# Side-chain swaps at a nanobody interface with an Apc5 domain protein

A lone tryptophan stands out among the tyrosines and charged side chains on a helical surface of the anaphase-promoting complex subunit 5 domain-containing protein from Tulasnella calospora MUT 4182. This surface is the target of a 126-residue nanobody. All structures here are computed rather than measured, and each change in binding reflects how a structure prediction model rates the variant's interface.

Target sequence: MYSEAEESYTRAQELYARIGNDLGRADTLRYLGHLHRQQARKMESAQFYAQARDLYSQIRRLDDAKDASDWLAVVTNQSGPPATMHLAPC

Starting nanobody: QVQLQESGGGLVQAGGSLRLSCAASGGSVSGSAMAWFRQAPGKAREFAAGISASGGSTDYEDSVKGRFTISRDNAKNTMYLQMNSLKPEDTAVYYCAAMYPGGRRVGRGPLAYDYWGKGTQVTVSS

Structure prediction before any mutation:
Amino acid sequence: MYSEAEESYTRAQELYARIGNDLGRADTLRYLGHLHRQQARKMESAQFYAQARDLYSQIRRLDDAKDASDWLAVVTNQSGPPATMHLAPC
Amino acid sequence: QVQLQESGGGLVQAGGSLRLSCAASGGSVSGSAMAWFRQAPGKAREFAAGISASGGSTDYEDSVKGRFTISRDNAKNTMYLQMNSLKPEDTAVYYCAAMYPGGRRVGRGPLAYDYWGKGTQVTVSS
């Protein structure tokens, strides 16, 4: 479930990067952040949220950048949410 | 620690209405975006409607737009889904979901949400 989702998001991120769709790439990075957060992988989650924040800022999607920044703060400043792998839908 | 409980599901004739409720306990959801997802038999769980933490922004899947209205009452720690003009295609288990505190904006993907109810069945007969 998570491994299939990770493969799909990773492929989408690479495709969006290749075709220059920066909004699609930033959205994909944010969901990779969510995916790793759901697995309690705080370091990976934070890296993806930070990448999403920076790309959203670069393309002037400031509300989306703030959202990614807020999630970055959630995973880096607290214990983070509990793992929900068995409850998360695919 | 947040627990979500759906209610208001049931059997209804096509064209009818239902109102779903999602009551949260064990913690406040007022700082979190919330959503309804639905799962028809043999299909993937799909986003139906979402509402921001403040209640100031909503999002709807195209097939329900204009028929479903999502709302929340943060003082009662509860989210609602008013479903009008119901169709047999709306038959599904409806799940409420909430983000971890700090996730304030609606996301359409289920991976954005951290807390899930057990679901309530909605069956629309023709």
């Amino acid at each position: 479930m998570y491994s299939e989702a990770e493969e799909s998001y990773t492929r989408a991120q690479e495709l969006y990067a290749r075709i220059g769709n920066d909004l699609g790439r930033a959205d994909t990075l944010r969901y990779l952040g969510h995916l790793h957060r759901q697995q309690a992988r705080k370091m990976e989650s934070a890296q993806f949220y930070a990448q999403a924040r920076d790309l959203y800022s670069q393309i002037r999607r400031l509300d989306d950048a703030k959202d990614a920044s807020d999630w970055l703060a959630v995973v880096t400043n607290q214990s983070g949410p509990p793992a929900t792998m068995h409850l998360a839908p695919c | 620690q947040v627990q979500l409980q759906e209610s208001g599901g049931g059997l209804v004739q096509a064209g009818g209405s239902l109102r779903l409720s999602c009551a949260a306990s064990g913690g406040s959801v007022s700082g979190s975006a919330m959503a309804w997802f639905r799962q028809a038999p043999g299909k993937a769980r799909e986003f139906a409607a979402g509402i921001s933490a403040s209640g100031g922004s909503t999002d709807y899947e195209d097939s329900v737009k204009g028929r479903f209205t999502i709302s929340r009452d943060n003082a009662k720690n509860t989210m609602y889904l008013q479903m009008n003009s119901l169709k047999p295609e709306d038959t599904a288990v409806y799940y409420c979901a909430a983000m971890y505190p700090g996730g304030r904006r609606v996301g359409r993907g289920p991976l954005a949400y951290d807390y899930w109810g057990k679901g309530t069945q909605v069956t629309v007969s023709s």

Numbering runs sequentially along each chain and follows no antibody scheme. The starting binder engages through its CDR3 loop. Its M99 and Y100 rest on the target's tryptophan, W71, while its R105 meets the target's acidic D63, D64 and D67. Binder residues G109 and L111 to D114 lie along target Y9, Y31, H34, L35, R37 and Q38. Every swap is made in the binder and judged against the parent sequence, meaning the best design so far.

## Trial 1: A112->W

The A112->W swap reads as a large loss in predicted affinity. In the parent sequence, the alanine sits against target Y31 and H34, and its backbone hydrogen-bonds to target R37. The variant has no reliable docked arrangement, plausibly because an indole cannot fit where a methyl group lies so close to the helix.

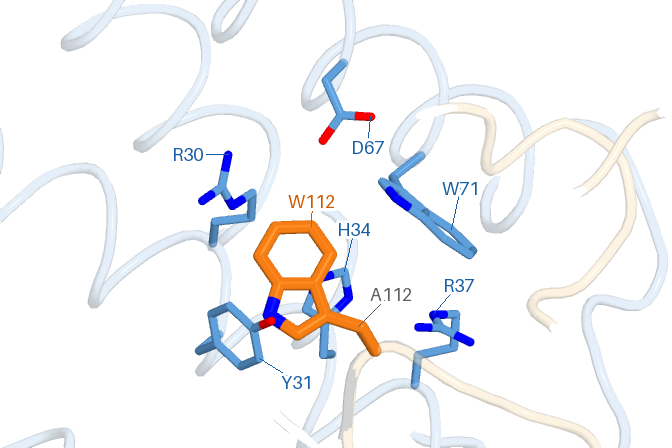
A112->W overlaid on the parent pose, with the old side chain in gray, the new one in orange and target residues, including Y31, H34 and R37, in blue. Only one of the repeated predictions is pictured each time, with dashes for its possible hydrogen bonds; some don't hold up in repeat predictions, and the text doesn't count them.

## Trial 2: L111->H

One would expect the L111->H variant to bind far more weakly than the parent sequence. Leucine nestles among target Y9, Y31 and L35, with a backbone hydrogen bond to target Q38. With histidine, the binder's placement becomes uncertain, which suggests that a flat, polar ring suits this hydrophobic patch poorly.

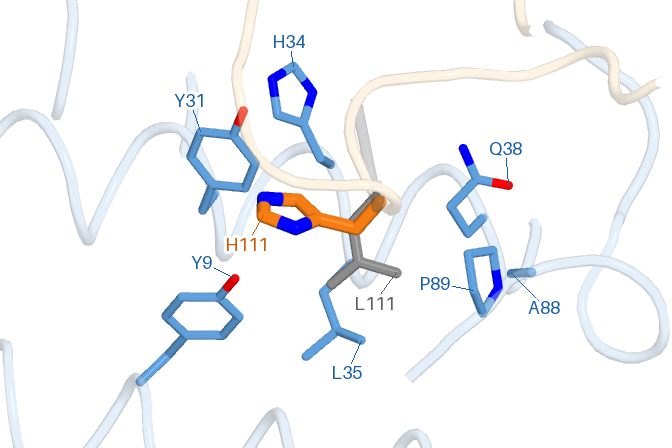
L111->H superimposed on the parent pose, beside target Y9, Y31, L35 and Q38.

## Trial 3: Y100->W

The prediction flags Y100->W as probably looser than the parent sequence. Tyrosine lies against target W71, V74, G80 and P81. Tryptophan keeps these neighbours and also reaches target R37, so the contacts do not explain the decline. Touching more of the target is not necessarily an advantage.

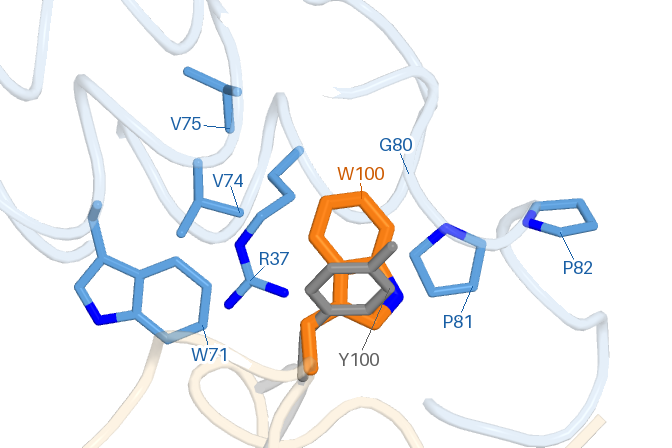
Y100->W with target R37, W71, V74, G80 and P81.

## Trial 4: G107->V

For G107->V, the computed result is a steep fall in affinity. The glycine only grazes target Y31, yet the valine variant cannot be placed with confidence. The loop may depend on the small size or backbone freedom of glycine, neither of which a branched side chain offers.

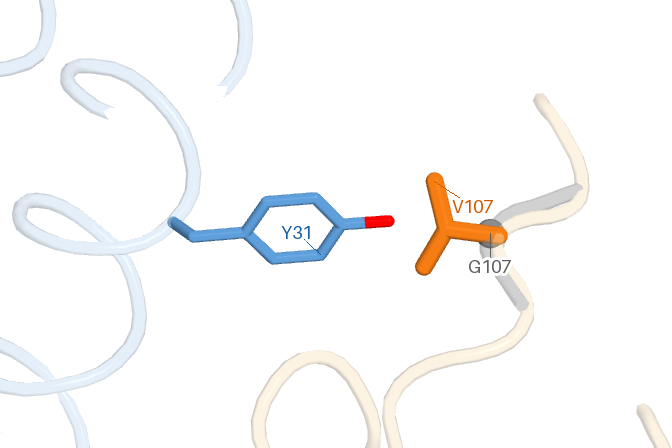
G107->V beside target Y31.

## Trial 5: Y100->R and R105->G

A variant carrying Y100->R and R105->G is expected to bind much more weakly than the parent sequence. The swaps remove both the ring that rests on target W71 and the arginine that forms a salt bridge with target D64. No dependable complex emerges, and the cost cannot be divided between them.

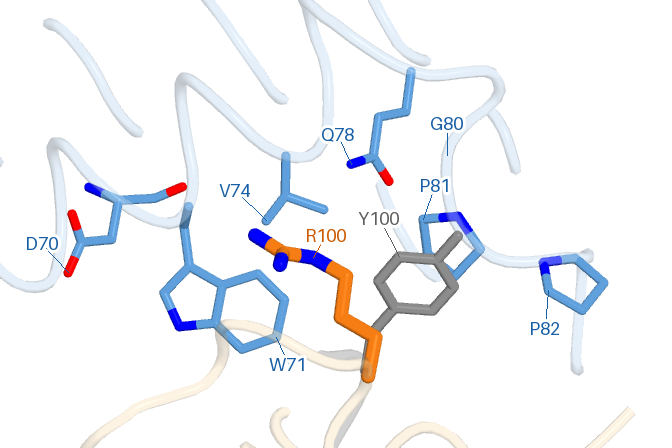
Y100->R overlaid on the parent pose, near target W71, V74 and P81.

## Trial 6: Y100->F and G103->E

Together, Y100->F and G103->E register as far looser in the model. Phenylalanine removes only a hydroxyl, whereas glutamate adds bulk and charge where glycine brushes target W71. The latter is the more drastic chemical change, but with no trustworthy pose and neither swap tested alone, the cause stays open.

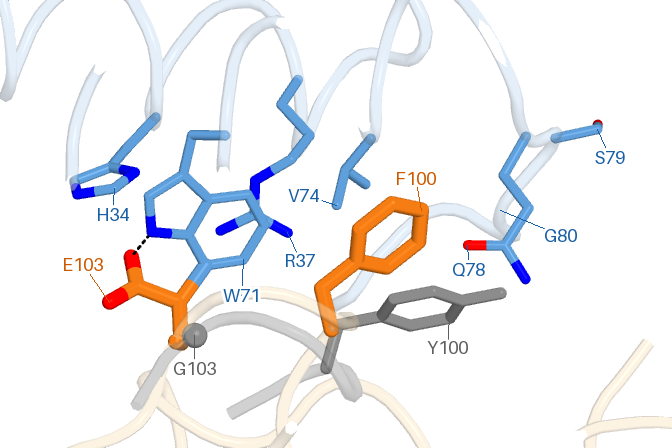
Y100->F and G103->E with target H34, R37, W71 and V74.

## Trial 7: G102->D and L111->I

The pairing of G102->D with L111->I points to a large loss in predicted affinity. The glycine lies at the edge of target D70 and V74, where an aspartate might be repelled by the neighbouring acid. Isoleucine branches closer to the backbone than leucine and might fit less well among target Y9, Y31 and L35. Both ideas are conjecture, as the variant's binding mode is unresolved.

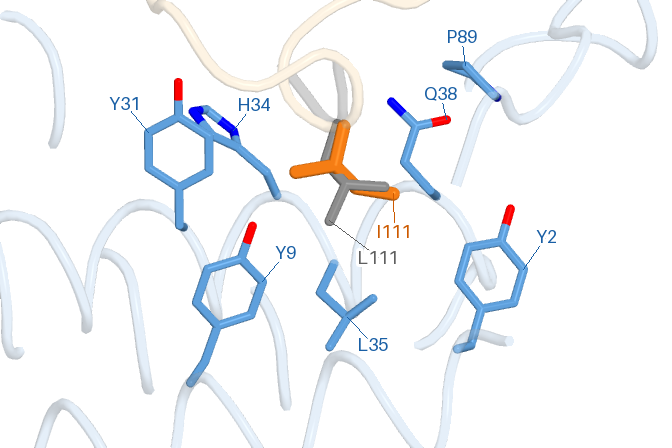
L111->I among target Y9, Y31, L35 and Q38.

## Trial 8: Y100->K and G102->Y

One would expect Y100->K with G102->Y to weaken binding greatly. Lysine retains only a glancing contact with target W71, while the new tyrosine settles on target V74. Elsewhere, binder R105 loses its hydrogen bond to the backbone of target D63, and binder L111 leaves target Y31. The disturbance thus appears to spread along the loop.

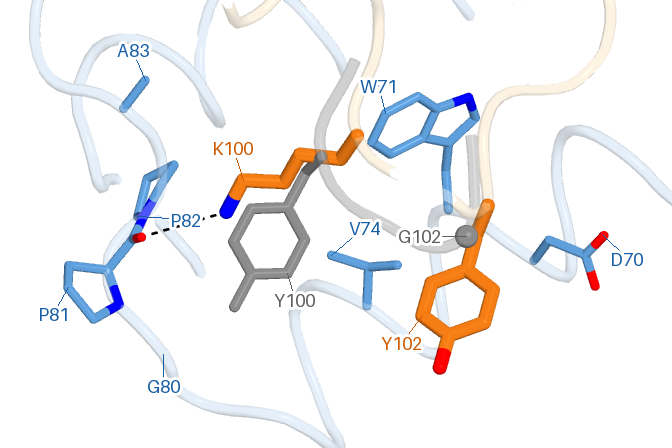
Y100->K and G102->Y with target D70, W71, V74 and P81.

## Trial 9: G103->F and R108->Y

The model flags G103->F with R108->Y as much looser than the parent sequence. The original residues scarcely reach target W71 and Y31, respectively. Aromatic replacements could in principle stack on those rings, but no credible pose results, perhaps because one or both disturb the shape of the loop.

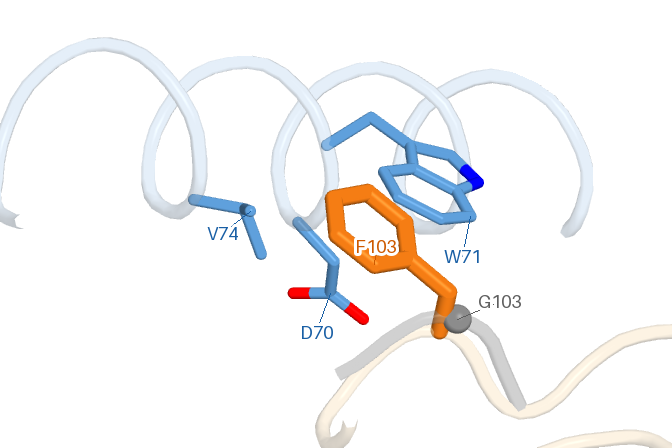
G103->F placed on the parent pose, near target D70, W71 and V74.

## Trial 10: D114->P

The predicted effect of D114->P is a severe loss of affinity. Aspartate forms a salt bridge with target R37 and a hydrogen bond with target Q38. A proline side chain can supply neither, and it also constrains the backbone. Either effect could explain why the variant lacks a well-defined position on the target.

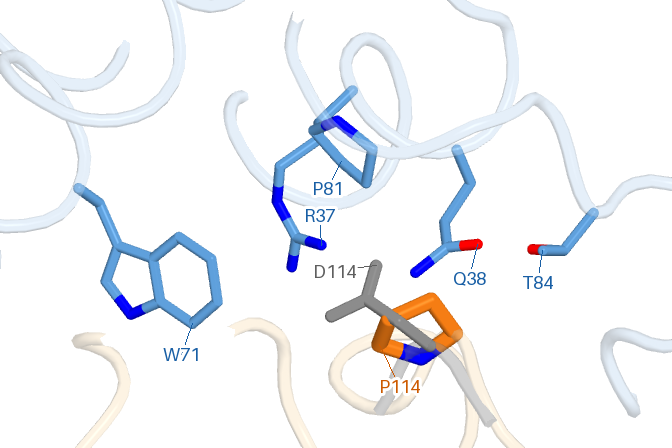
D114->P overlaid on the parent pose, beside target R37 and Q38.

## Trial 11: G102->R and R105->N

With G102->R and R105->N, binding is expected to be far weaker than in the parent sequence. An arginine leaves the acidic patch at target D63, D64 and D67, and another replaces the glycine near target V74. Net charge is unchanged, yet the docking becomes unreliable, and either swap could be responsible.

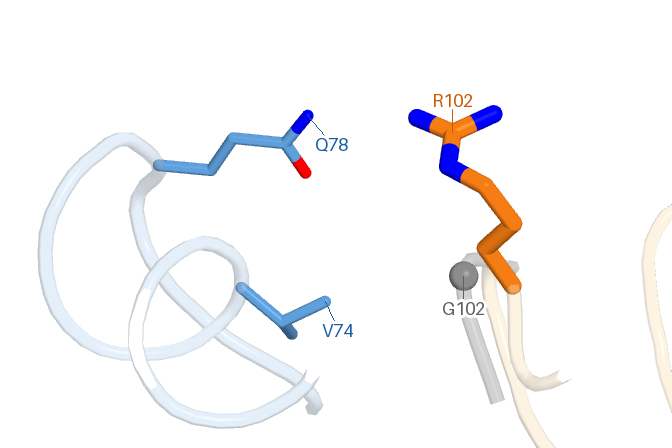
G102->R superimposed on the parent pose, near target V74 and Q78.

## Trial 12: R104->Y

R104->Y registers as probably indistinguishable from the parent sequence in predicted binding. Arginine makes only marginal contact with target D70 in this model, and tyrosine lies more fully against it. A ring beside a carboxylate presumably adds little. The swap is not kept, and the starting design remains the parent sequence.

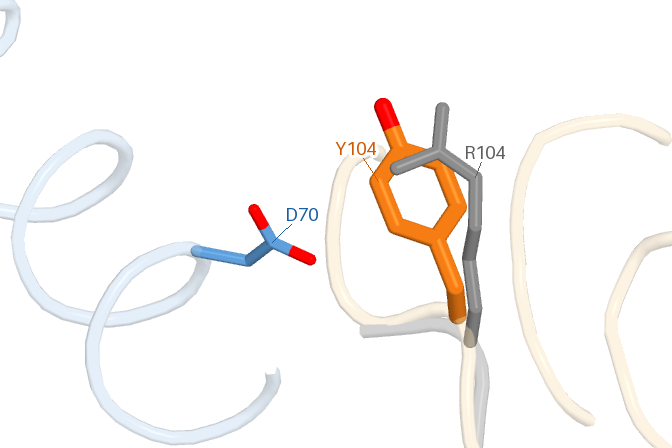
R104->Y beside target D70.

## Trial 13: Y100->V and R105->Y

The combination of Y100->V and R105->Y reads as a gain in predicted affinity. Valine stays on target W71 but gives up target V74, G80 and P81. The new tyrosine keeps contact with target D67, without arginine's salt bridge to target D64 or its hydrogen bond to the backbone of target D63.

The lost interactions therefore seem dispensable, although the contacts do not explain the gain and neither swap can be credited alone. Both are carried forward in the new parent sequence.

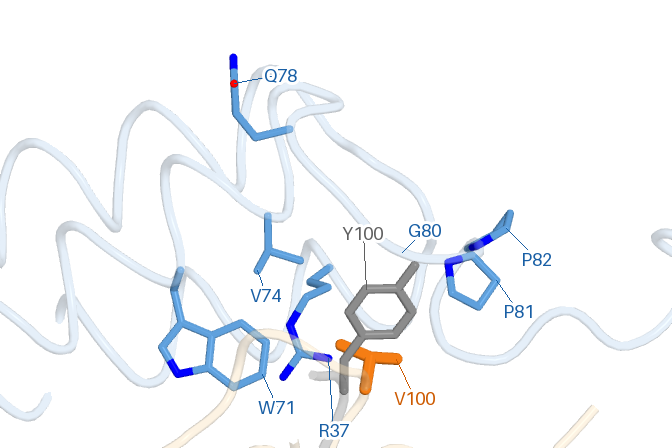
Y100->V with target W71, V74, G80 and P81.

## Trial 14: M99->I and L111->I

One would expect M99->I with L111->I to bind much more weakly than the new parent sequence. Methionine rests on target W71, and leucine on target Y9, Y31 and L35. Both replacements remain hydrophobic, yet the pose becomes uncertain, suggesting that shape matters too. L111->I also features in trial 7, but neither trial isolates it.

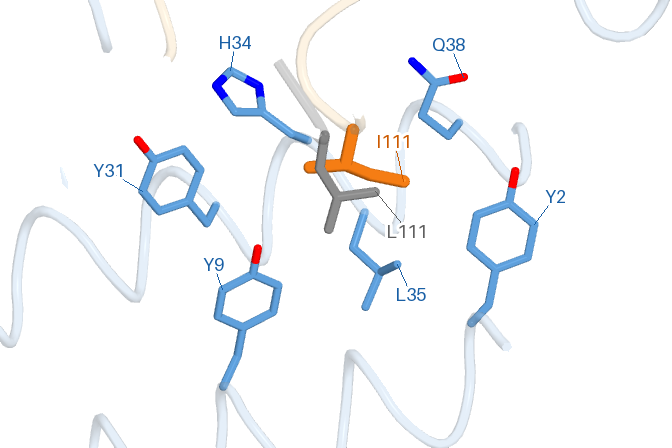
L111->I with target Y9, Y31, H34 and L35.

## Trial 15: A112->E

The prediction marks A112->E as far looser than the parent sequence. Glutamate might in principle pair with target R37, but no convincing complex forms. As with tryptophan, a likely explanation is that the space beside target Y31 and H34 accommodates little more than alanine.

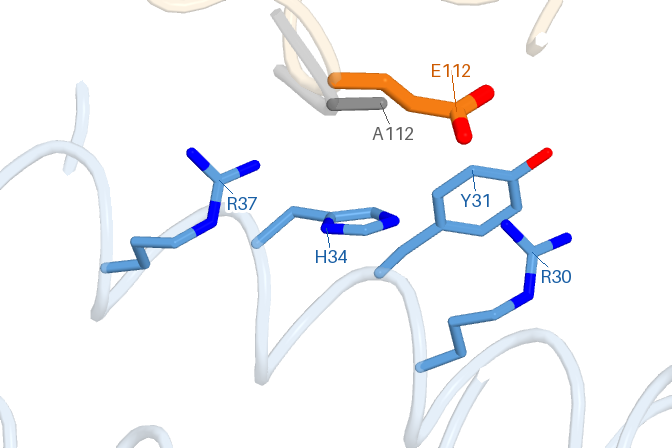
A112->E with target R30, Y31, H34 and R37.

## Trial 16: Y105->M

For Y105->M, the computed result is a gain in affinity. Both side chains lie against target D67, so the contacts alone do not distinguish them. The slimmer, flexible methionine may adapt more easily to this surface. The swap joins V100 in the parent sequence.

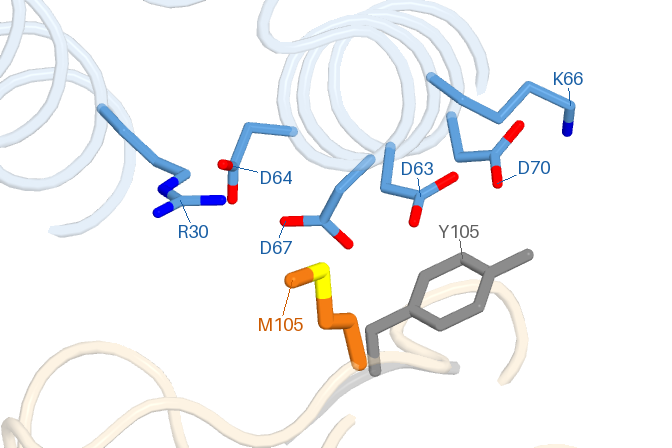
Y105->M near target D63, D64, K66 and D67.

## Trial 17: A112->Q

The A112->Q variant is expected to bind far more weakly than the parent sequence. Glutamine keeps the contact with target H34 and the backbone hydrogen bond to target R37, but loses target Y31. Binder R108 and G109 also lose their backbone hydrogen bonds to that tyrosine, and binder L111 parts from target Y9. A larger residue seems to displace the adjoining loop, consistent with the tryptophan and glutamate results.

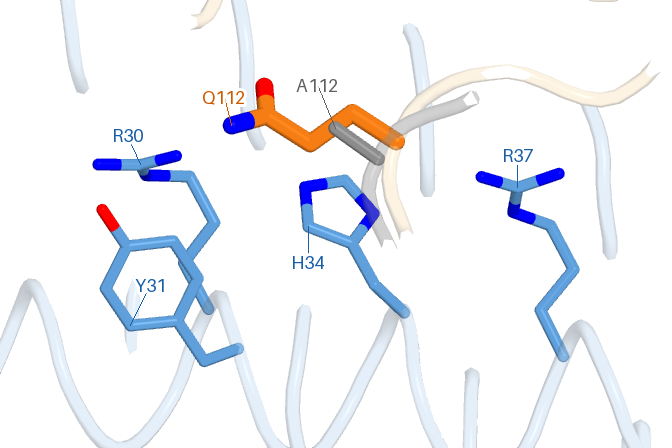
A112->Q beside target R30, Y31, H34 and R37.

## Trial 18: G102->N and G107->D

The model flags G102->N with G107->D as probably looser than the parent sequence. Asparagine, like glycine, only skims target D70 and V74. Aspartate gains a salt bridge to target R30 and a hydrogen bond to target H34. However, the backbone bonds from binder R108 and G109 to target Y31 disappear, as does the contact between binder L111 and target Y9. The new polar interactions apparently fail to compensate.

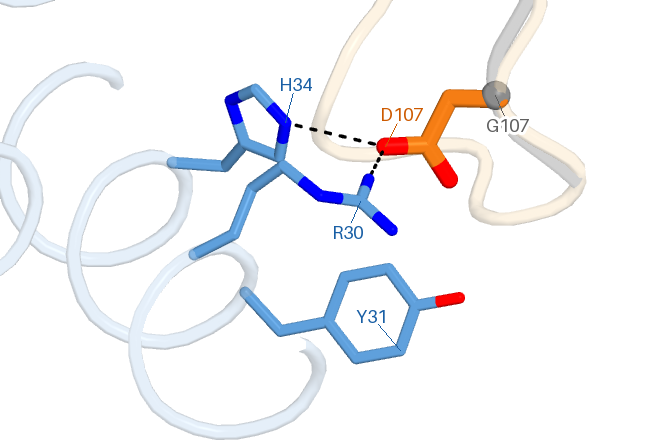
G107->D with target R30, Y31 and H34.

## Trial 19: V100->Y and A112->W

Combining V100->Y with A112->W gives a large loss in predicted affinity. Tyrosine returns to the position facing target W71, tryptophan replaces the alanine against target Y31 and H34, and the complex cannot be modelled reliably. Trial 1 makes crowding at binder position 112 a plausible cause, though the reversion may contribute.

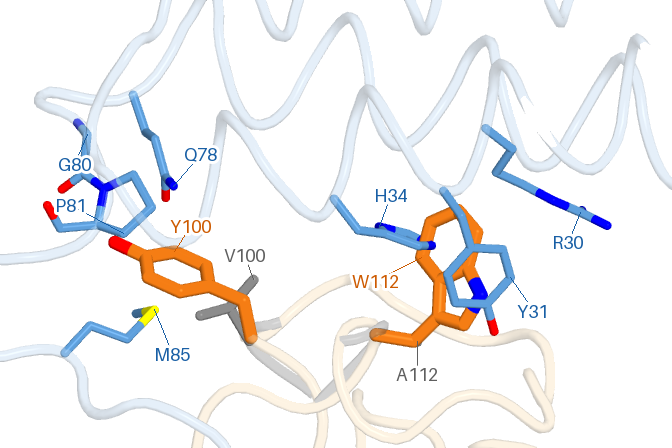
A112->W and V100->Y overlaid on the parent pose, with target Y31, H34, G80 and P81.

## The resulting design and the target's preferences

The best design overall is that of trial 16. It differs from the start by Y100->V and R105->M, has a confidently modelled interface and is predicted to bind more tightly.

Final nanobody: QVQLQESGGGLVQAGGSLRLSCAASGGSVSGSAMAWFRQAPGKAREFAAGISASGGSTDYEDSVKGRFTISRDNAKNTMYLQMNSLKPEDTAVYYCAAMVPGGRMVGRGPLAYDYWGKGTQVTVSS

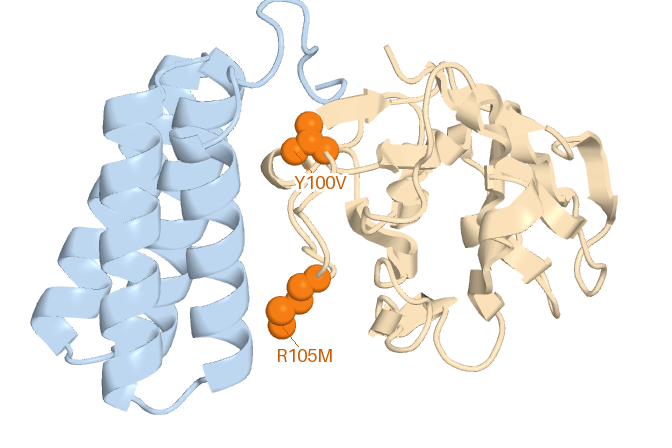
The whole final complex, with the target in pale blue, the binder in pale orange and the side chains that differ from the start as orange spheres.

The predictions favor a CDR3 that fits closely along the target helix bearing Y31, H34, R37 and Q38. In the binder, this means leucine at 111 for the hydrophobic patch, a small alanine at 112, and aspartate at 114 to pair with target R37. Backbone hydrogen bonds support this stretch, running from binder R108 and G109 to target Y31, from binder A112 to target R37, and from binder L111 and Y113 to target Q38.

At target W71, the favored design presents the nonpolar side chains of binder M99 and V100. At binder position 105, methionine is preferred to tyrosine, and a positive charge appears unnecessary despite the acidic surroundings. Binder R104 ends in a salt bridge with target D70, close to the like charge of target K66, although its position tolerates tyrosine in the starting design.

The predictions argue against enlarging binder A112, placing histidine at 111 or introducing proline at 114. They also favor keeping the binder's glycines at 102, 103 and 107, though only the last is tested alone. New contacts appear to be a poor exchange when they pull the loop away from target Y9 and Y31.